Client: The target is a HEAT repeat domain-containing protein from Coriobacteriales, possibly just one domain of it. The site spans several helices and their adjoining loops.

Target sequence: MADTDSSQVAGLVEELSGSSRRRRQEVAHKIALAAKSSPEAVAPHAAALIDALFRPEAQTRWEVLDALSSIAGYNPNLVADAFEGAEASLFDDGSATVRLAAFVFLCKLGSSSEERSDEVWPLLDEAIQCYHGDAEYRDMLAALLGLAQGGASAATKEALAARVRFDAESGSGYMKSFSAEILQAIG

Starting 66-residue minibinder: VPFRTEEDKEYVMFRAEEFLAEIEAKKKEILATDDLKKSVELLEQIGSVLMILKEVLEEEAEYAAE

A model of the two together, with the target as the first chain:
């Protein structure tokens, strides 16, 4: 769905508030794909996406978080208001995919400025501790590399380095290699 | 457990085909690149698409049980 037309995106976004669960899931997936290829076409709809973070079905919520993450990479100011919904999603009991999507979003938001990094870090730090070694942890480390490479504060980067240092020095497999890469990026 | 209706079965197949088309697109990207690192990234993305499809179908099954 490269180069998605903005009028097509508006139609998809309207269905996010519709009554059909299956249709919401379908359009959320298409919106996430469109945001990945053309975040500028989806970005005008950030408020509607933020509202959809409260839909009952997990797929709609994780797809919307993915779309918001793509928009955060394009223009984080447009999606900063998603923080509260992402915080709620970070510890979702029912879906590891929702939890991971929230983690990725918060990492992208935190990489955009020192102030935002300081706001998100306590939540990220708790999630790291809660989900260390779970199936999603590899992807969490990939998101943390992005935080390490961006505009996070020195305090946040130092705390991140401290959190992953044991795995980088004493771990194995992906945990060692991704943790070491994070330390290298912090430098 | 069998599908409750033919419509539910058709819906599941429709969703599966949608995600399989995404995988096919990534396969084409693998065939087009000369970069091994890029190919590994695309294979990892294919794995992620499969895991997402699994969760989509699991959530659908939860709603079918209601």
């Amino acid at each position: 769905m490269a180069d998605t037309d903005s009028s097509q995106v508006a139609g998809l976004v309207e269905e996010l508030s519709g009554s059909s669960r299956r249709r919401r899931q379908e359009v959320a997936h298409k919106i996430a794909l469109a945001a990945k290829s053309s975040p500028e076409a989806v970005a005008p709809h950030a408020a509607a996406l933020i509202d959809a973070l409260f839909r009952p079905e997990a797929q709609t919520r994780w797809e919307v978080l993915d779309a918001l993450s793509s928009i955060a990479g394009y223009n984080p100011n447009l999606v900063a208001d998603a923080f509260e919904g992402a915080e709620a999603s970070l510890f979702d009991d029912g879906s590891a995919t929702v939890r991971l999507a929230a983690f990725v979003f918060l990492c992208k938001l935190g990489s955009s400025s020192e102030e935002r990094s300081d706001e998100v870090w306590p939540l990220l730090d708790e999630a790291i501790q809660c989900y260390h070694g779970d199936a999603e942890y590899r992807d969490m480390l990939a998101a943390l590399l992005g935080l390490a490479q961006g505009g996070a504060s020195a305090a946040t980067k130092e705390a991140l380095a401290a959190r992953v240092r044991f795995d980088a020095e004493s771990g194995s497999g992906y945990m060692k290699s991704f943790s070491a890469e994070i330390l290298q990026a912090i430098g | 457990v069998p599908f409750r209706t033919e419509e539910d079965k058709e819906y599941v197949m429709f969703r599966a085909e949608e995600f399989l088309a995404e995988i096919e697109a990534k396969k084409k990207e693998i065939l087009a690149t000369d970069d091994l690192k890029k190919s590994v990234e695309l294979l990892e993305q294919i794995g992620s698409v499969l895991m997402i499809l699994k969760e989509v179908l699991e959530e659908e099954a939860e709603y079918a049980a209601e």

Consultant: The binder meets that site with two helices. All structures and binding effects here are computed rather than measured. Each variant is compared with the parent sequence, meaning the best design so far.

Client: In binder helix 2, Ile52 and Glu55 both rest against target Trp62, and Glu55 hydrogen-bonds to target Thr97. How do Ile52→Leu and Glu55→Phe affect the thermodynamic favourability of binding?

Consultant: It is predicted to go down. No reliable pose emerges. Phenylalanine cannot make glutamate's hydrogen bond, which may matter, but either substitution could be responsible.

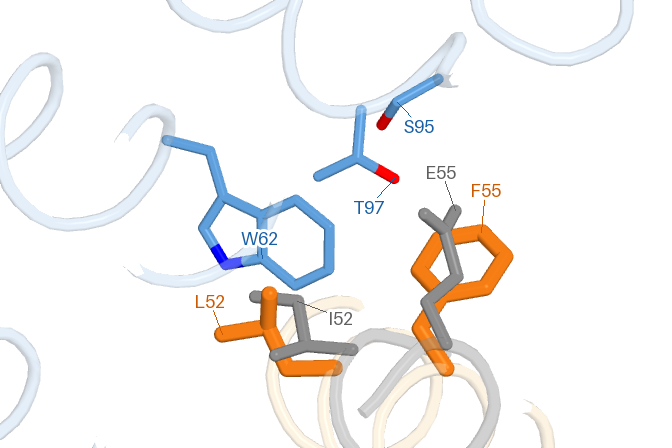
Ile52→Leu and Glu55→Phe near target Trp62, Ser95 and Thr97, with old side chains gray, new ones orange and target residues blue. The close-ups each come from a single predicted structure, whose polar contacts are dashed; the discussion ignores those that don't recur across predictions.

Client: Ile30, in binder helix 1, has no stable target contact. How would Ile30→Leu change engagement?

Consultant: Predicted engagement is about the same. Leucine is similarly hydrophobic and also stays off the target.

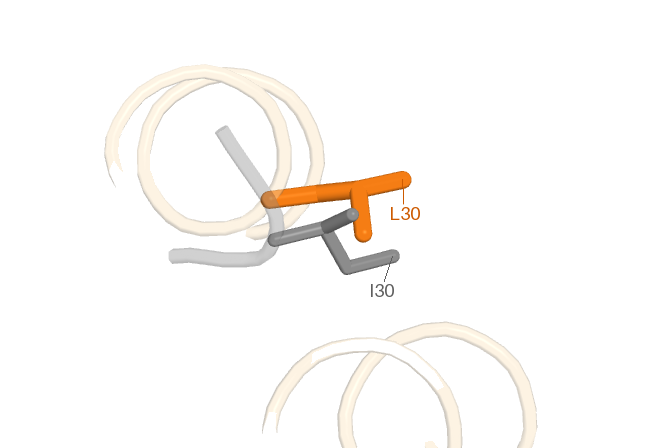
Ile30→Leu, with no target residue close enough to draw.

Client: Thr33, in the binder's loop, also lacks a lasting contact. Would Thr33→Ser make it bind any differently?

Consultant: Yes, much more strongly in the prediction, so Ser33 enters the parent sequence. Serine makes no steady contact either. Elsewhere, binder Arg15 trades its hydrogen bond to target Gln59 for packing against target His29 and a salt bridge to target Glu63, while binder Tyr11 switches its hydrogen bond from target Glu26 to Gln59. The loop may help helix 1 settle differently, though that is an inference.

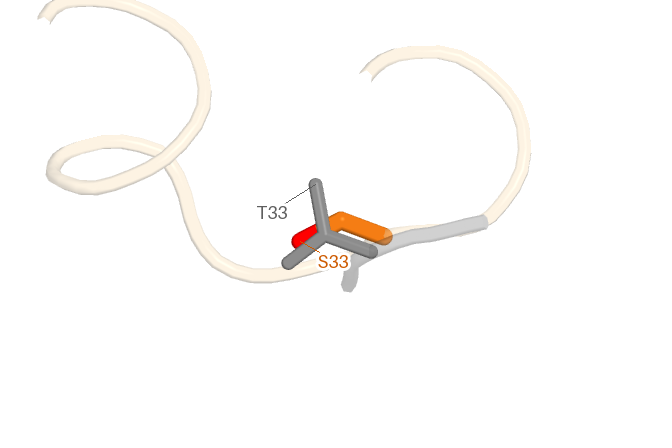
Thr33→Ser, with the old binder laid onto the new pose and no target residue near enough to draw.

Client: Val56, in binder helix 2, sits against target Gln59 and Trp62. Val56→His: keep or toss?

Consultant: Toss; predicted binding worsens. Histidine touches the same pair, but amid other shifts, binder Glu59 loses a hydrogen bond to target Gln59. The larger, more polar ring probably fits less comfortably.

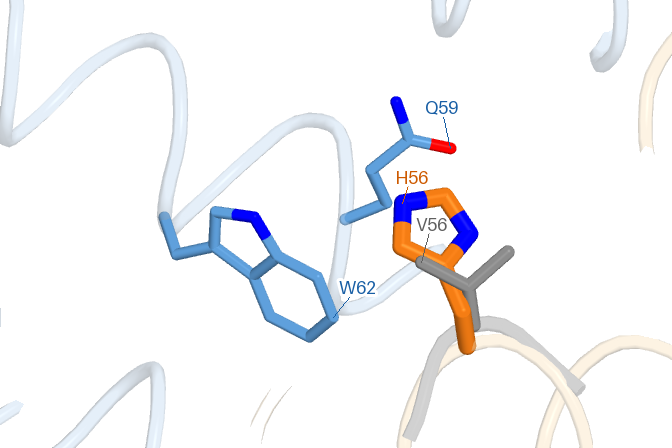
Val56→His beside target Gln59 and Trp62.

Client: Binder Glu18, in helix 1, hydrogen-bonds to target His29. Binder Glu55 now touches target Trp62 and hydrogen-bonds to Ser95, Thr97 and the backbone of Ala96 and Thr97. Verdict on Glu18→Phe with Glu55→Asp?

Consultant: Detrimental, as modelled. Aspartate retains those contacts, whereas phenylalanine lets go of target His29. That loss may be the cost, although the shorter acid could also strain the fit.

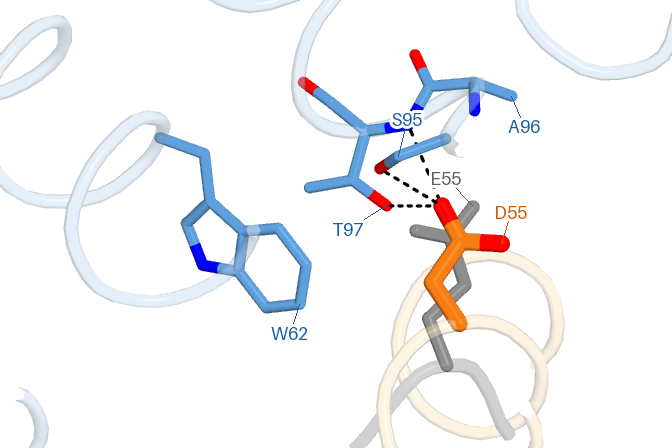
Glu55→Asp among target Trp62, Ser95, Ala96 and Thr97.

Client: Binder Phe14, in helix 1, touches target His29. Binder Glu59, in helix 2, lies against target Glu57 and Ala58, hydrogen-bonding to Gln59 and the backbone of Ala58 and Gln59. What do Phe14→Gln and Glu59→Ser do to the favourability of binding?

Consultant: It falls sharply in the prediction. Glutamine finds no stable partner, and serine only grazes target Gln59. Serine is probably too short to reach that backbone, but the lost aromatic contact may count too.

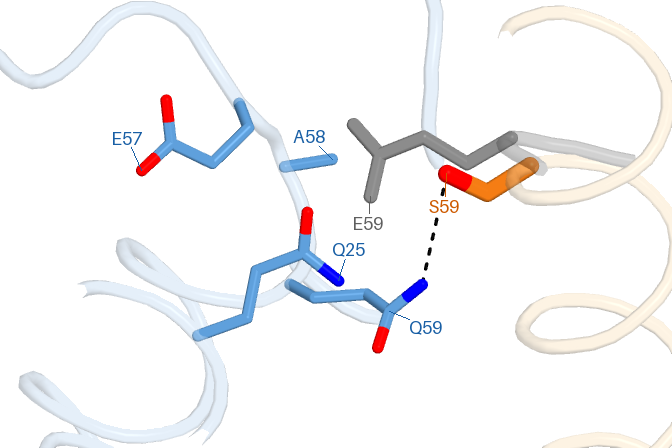
Glu59→Ser near target Glu57, Ala58 and Gln59.

Client: Binder Asp8, in helix 1, forms salt bridges with target Arg21 and Arg22, and binder Ile52 touches target Trp62. How would Asp8→Ser with Ile52→Leu change engagement?

Consultant: Modelled engagement weakens greatly. Serine offers just a hydrogen bond to target Arg22, while leucine contacts target Trp62 and Thr97. Lost charge pairing is a likely cause, though leucine has now appeared in two losing pairs.

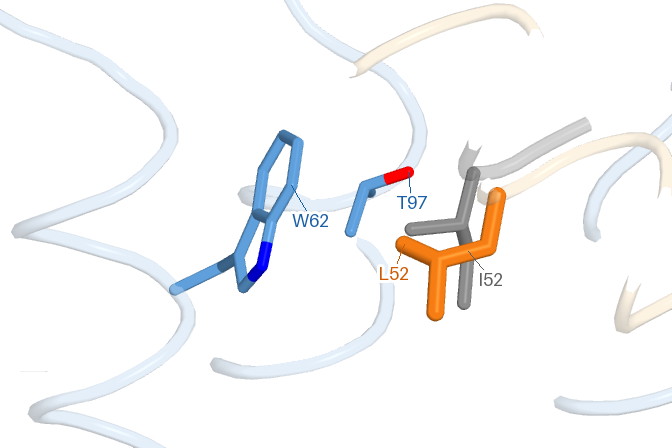
Ile52→Leu beside target Trp62 and Thr97.

Client: In binder helix 2, Ser48 hydrogen-bonds to target Asp139, and Glu55 has its network around target Thr97. Would Ser48→Tyr with Glu55→Tyr bind any differently from the parent sequence?

Consultant: Yes, far more weakly, by prediction. The pose shifts: binder Tyr48 hydrogen-bonds to target Glu63, binder Tyr55 retains only target Trp62, and binder Arg15 loses its salt bridge. The two bulky rings together seem incompatible with the earlier polar contacts.

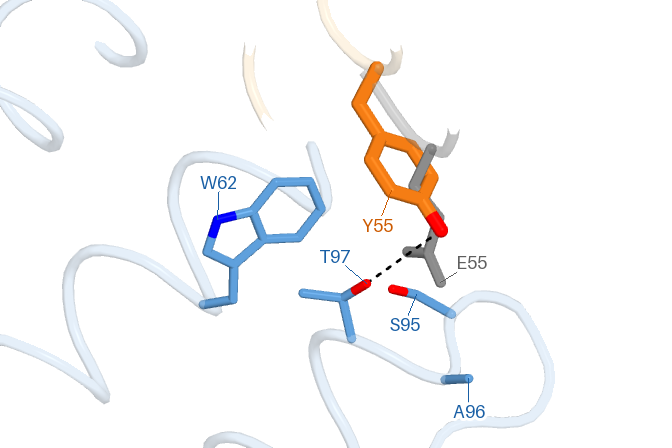
Glu55→Tyr near target Trp62, Ser95, Ala96 and Thr97.

Client: Tyr63, late in binder helix 2, leans on target Arg21. Tyr63→Glu: keep or toss?

Consultant: Toss; computed binding is much worse, and no dependable pose emerges. An acid might seem a natural partner for arginine, but the ring's broad packing surface probably matters more here.

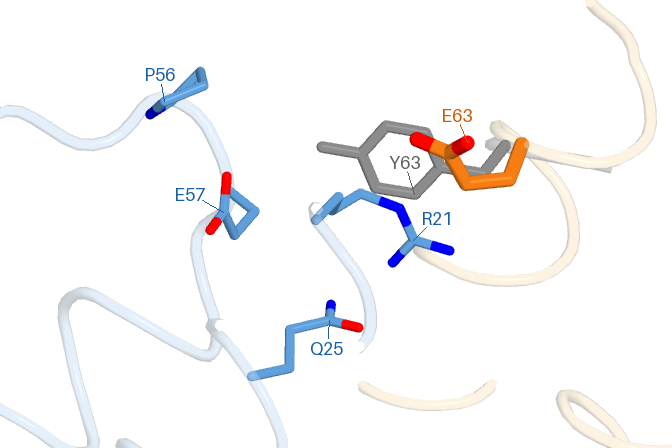
Tyr63→Glu near target Arg21, Gln25, Pro56 and Glu57.

Client: Tyr11, in binder helix 1, lies against target Arg22 and Glu26 and hydrogen-bonds to target Gln59. Verdict on Tyr11→Asp?

Consultant: Strongly detrimental in the prediction. Aspartate gains a salt bridge to target Arg22 but puts its negative charge near target Glu26. Repulsion and the missing ring plausibly outweigh the new pairing.

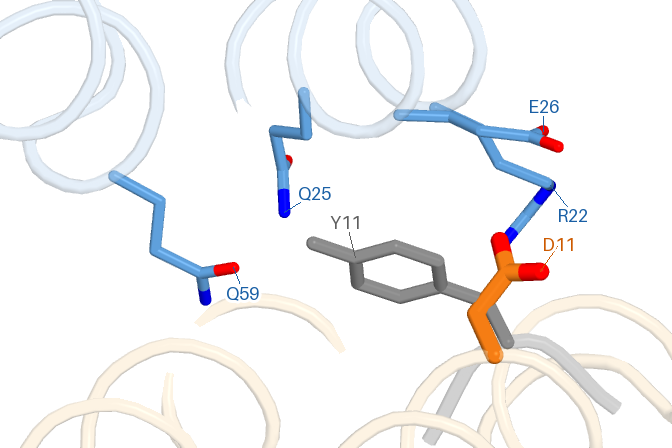
Tyr11→Asp among target Arg22, Gln25, Glu26 and Gln59.

Client: In binder helix 2, Glu44 forms a salt bridge with target Arg138, as Glu60 does with target Arg21 and Arg22. How do Glu44→Leu and Glu60→Thr affect the favourability of binding?

Consultant: It is predicted to drop steeply. Leucine still touches target Arg138, with a backbone hydrogen bond, while threonine has no lasting contact. Removing salt bridges at both ends of the site probably explains the drop, though their shares cannot be separated.

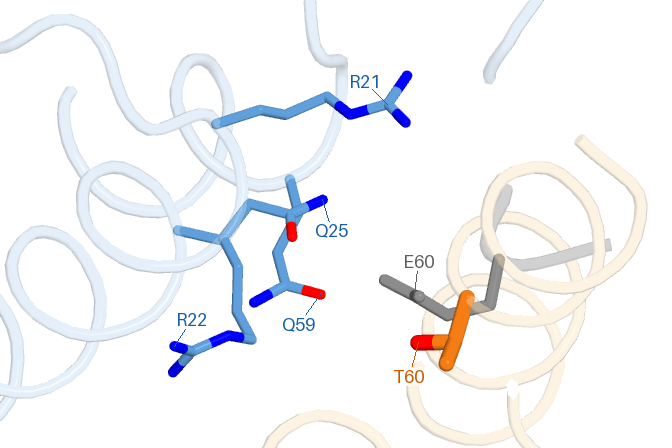
Glu60→Thr near target Arg21, Arg22, Gln25 and Gln59.

Client: In the same binder helix, Glu41 only brushes target Arg138, and Ile52 rests on target Trp62. How would Glu41→Asp with Ile52→Lys change engagement?

Consultant: Predicted engagement strengthens, and both join the parent sequence. Aspartate forms a salt bridge with target Arg138, and lysine lies against target Thr97. Binder Tyr11 also moves its hydrogen bond to the backbone of target Gln25, and binder Arg15 gains one to target His29. The new salt bridge may help, but neither substitution can take sole credit.

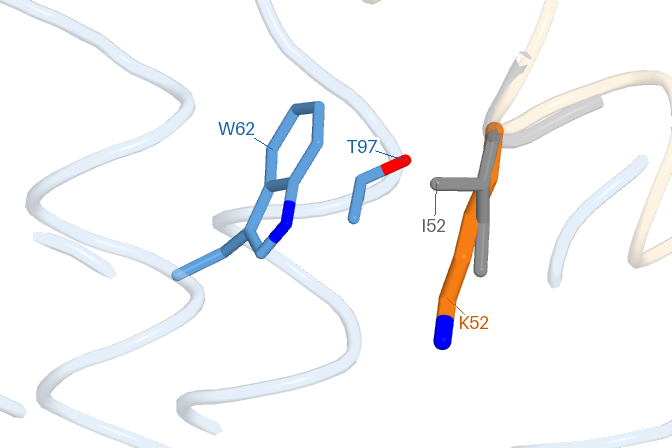
Ile52→Lys beside target Trp62 and Thr97.

Client: Binder Ile30 still has no stable target contact. Would Ile30→Leu make this new parent sequence bind differently?

Consultant: No, essentially no differently, as modelled. Leucine again stays out of the interface, and isoleucine is retained.

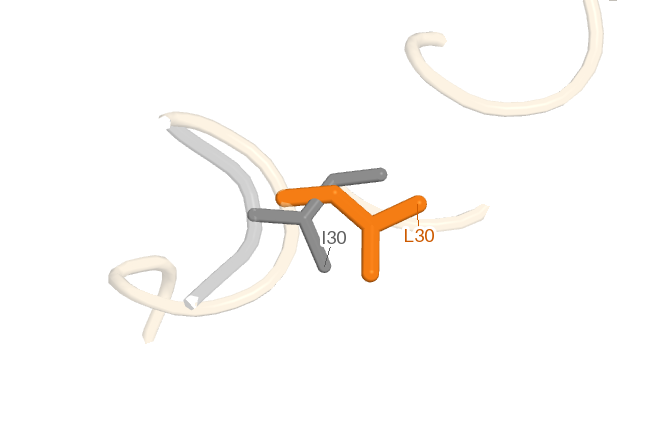
Ile30→Leu, with no target residue within drawing range.

Client: Binder Tyr11 now touches target Arg22, Gln25 and Glu26, with that backbone hydrogen bond. Tyr11→Trp: keep or toss?

Consultant: Either; expected binding is about the same, so tyrosine stays. Tryptophan contacts target Gln25, Glu26 and His29 without the hydrogen bond, suggesting that aromatic packing is the main requirement here.

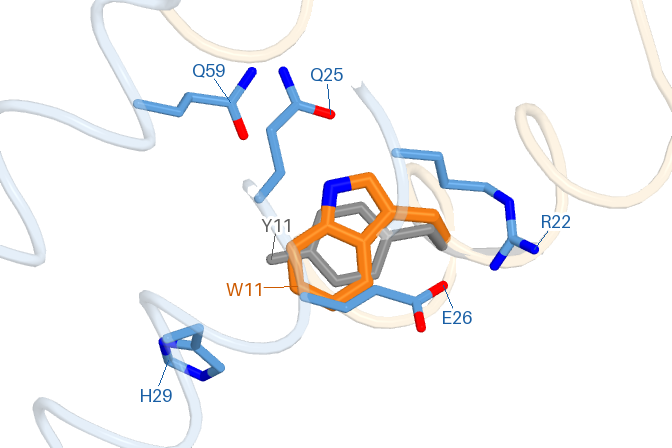
Tyr11→Trp among target Arg22, Gln25, Glu26 and His29.

Client: Binder Phe14 now only skims target His29, and Lys54, in binder helix 2, has no steady partner on the target. Verdict on Phe14→Tyr with Lys54→Arg?

Consultant: Neutral in the prediction, and neither is carried forward. Tyrosine skims the same histidine, and arginine finds no stable contact, as one might expect of conservative changes at the margins.

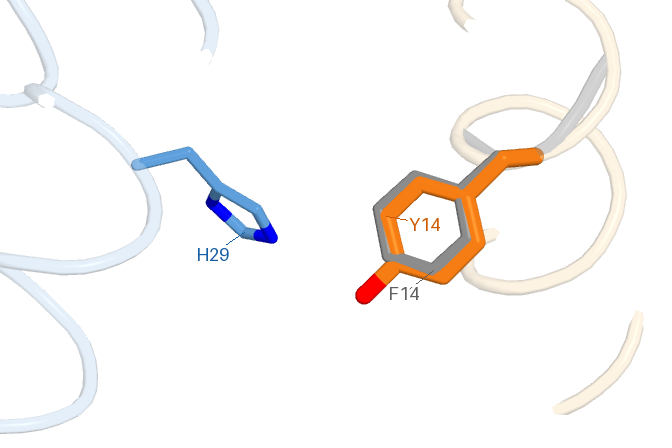
Phe14→Tyr beside target His29.

Client: How does Lys54→Arg alone, at that noncontacting binder position, affect the favourability of binding?

Consultant: It is predicted to be essentially unaffected. Arginine again stays off the target, and the result suggests the previous pair hid no opposing effects.

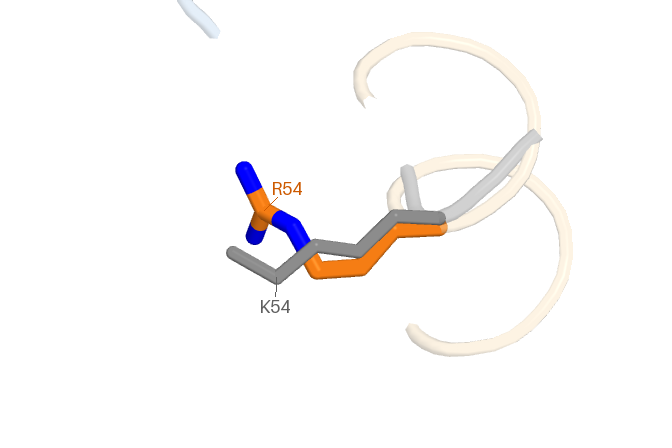
Lys54→Arg, with no target residue close enough to show.

Client: Glu17, in binder helix 1, makes no lasting target contact. How would Glu17→Lys change engagement?

Consultant: Computed engagement hardly changes, so glutamate stays. Lysine makes no stable contact either, which probably explains why the charge reversal is tolerated.

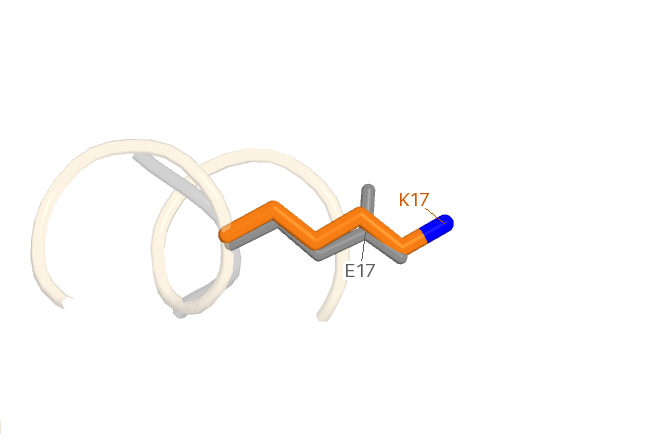
Glu17→Lys, with no target residue near enough to appear.

Client: Binder Tyr11 lies against target Arg22, Gln25 and Glu26, while binder Ala25, also in helix 1, has no steady contact. Would Tyr11→Trp with Ala25→Glu bind any differently?

Consultant: No, predicted binding is much the same, and the parent sequence stands. Tryptophan covers those three target residues plus His29, and glutamate stays out of the interface. Again, one large aromatic seems able to replace another.

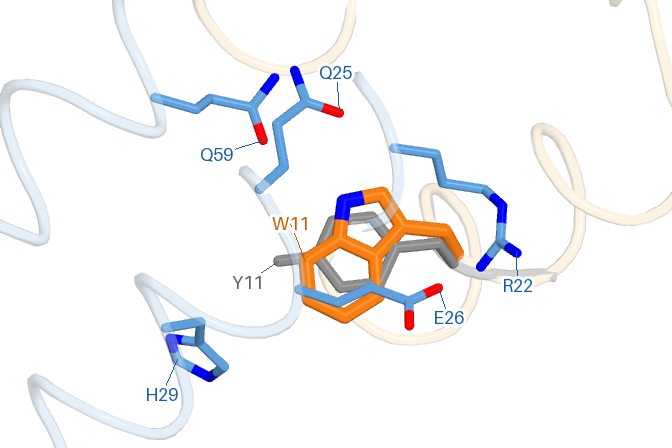
Tyr11→Trp near target Arg22, Gln25, Glu26 and His29.

Client: Which design comes out best overall?

Consultant: The one carrying Thr33→Ser, Glu41→Asp and Ile52→Lys. It is predicted to bind far better than the start, with a confidently modelled interface.

Final sequence: VPFRTEEDKEYVMFRAEEFLAEIEAKKKEILASDDLKKSVDLLEQIGSVLMKLKEVLEEEAEYAAE

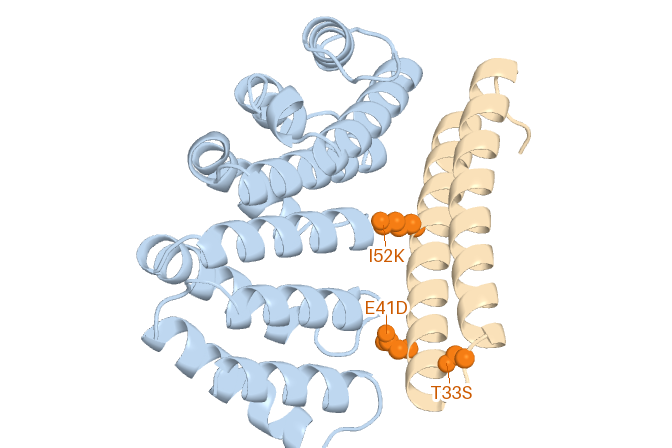
The final complex, with the target pale blue, the binder pale orange and side chains that differ from the start as orange spheres.

Client: What does this target want from a binder?

Consultant: The predictions favour acids facing its arginines: binder Asp8 and Glu60 at the patch formed by target Arg21 and Arg22, and binder Asp41 at target Arg138. They also favour carboxylates that reach its backbone, with binder Glu55 at target Ala96 and Thr97, and binder Glu59 at target Ala58 and Gln59. Binder Arg15 pairs with target Glu63 and joins binder Glu18 at target His29, while the binder's small Ser48 hydrogen-bonds to target Asp139. Much of this rests on contacts and paired substitutions, so individual contributions are uncertain.

Single substitutions argue more directly for a large aromatic at binder position 11, tyrosine at 63, compact valine at 56 and serine at loop position 33. Lysine is acceptable at 52, at least alongside Asp41, and binder positions 14, 17, 25, 30 and 54 tolerate some change without gain. The predictions discourage replacing the binder's contacting tyrosines with acids, stripping its interface acids, and crowding positions 48, 55 or 56 with rings.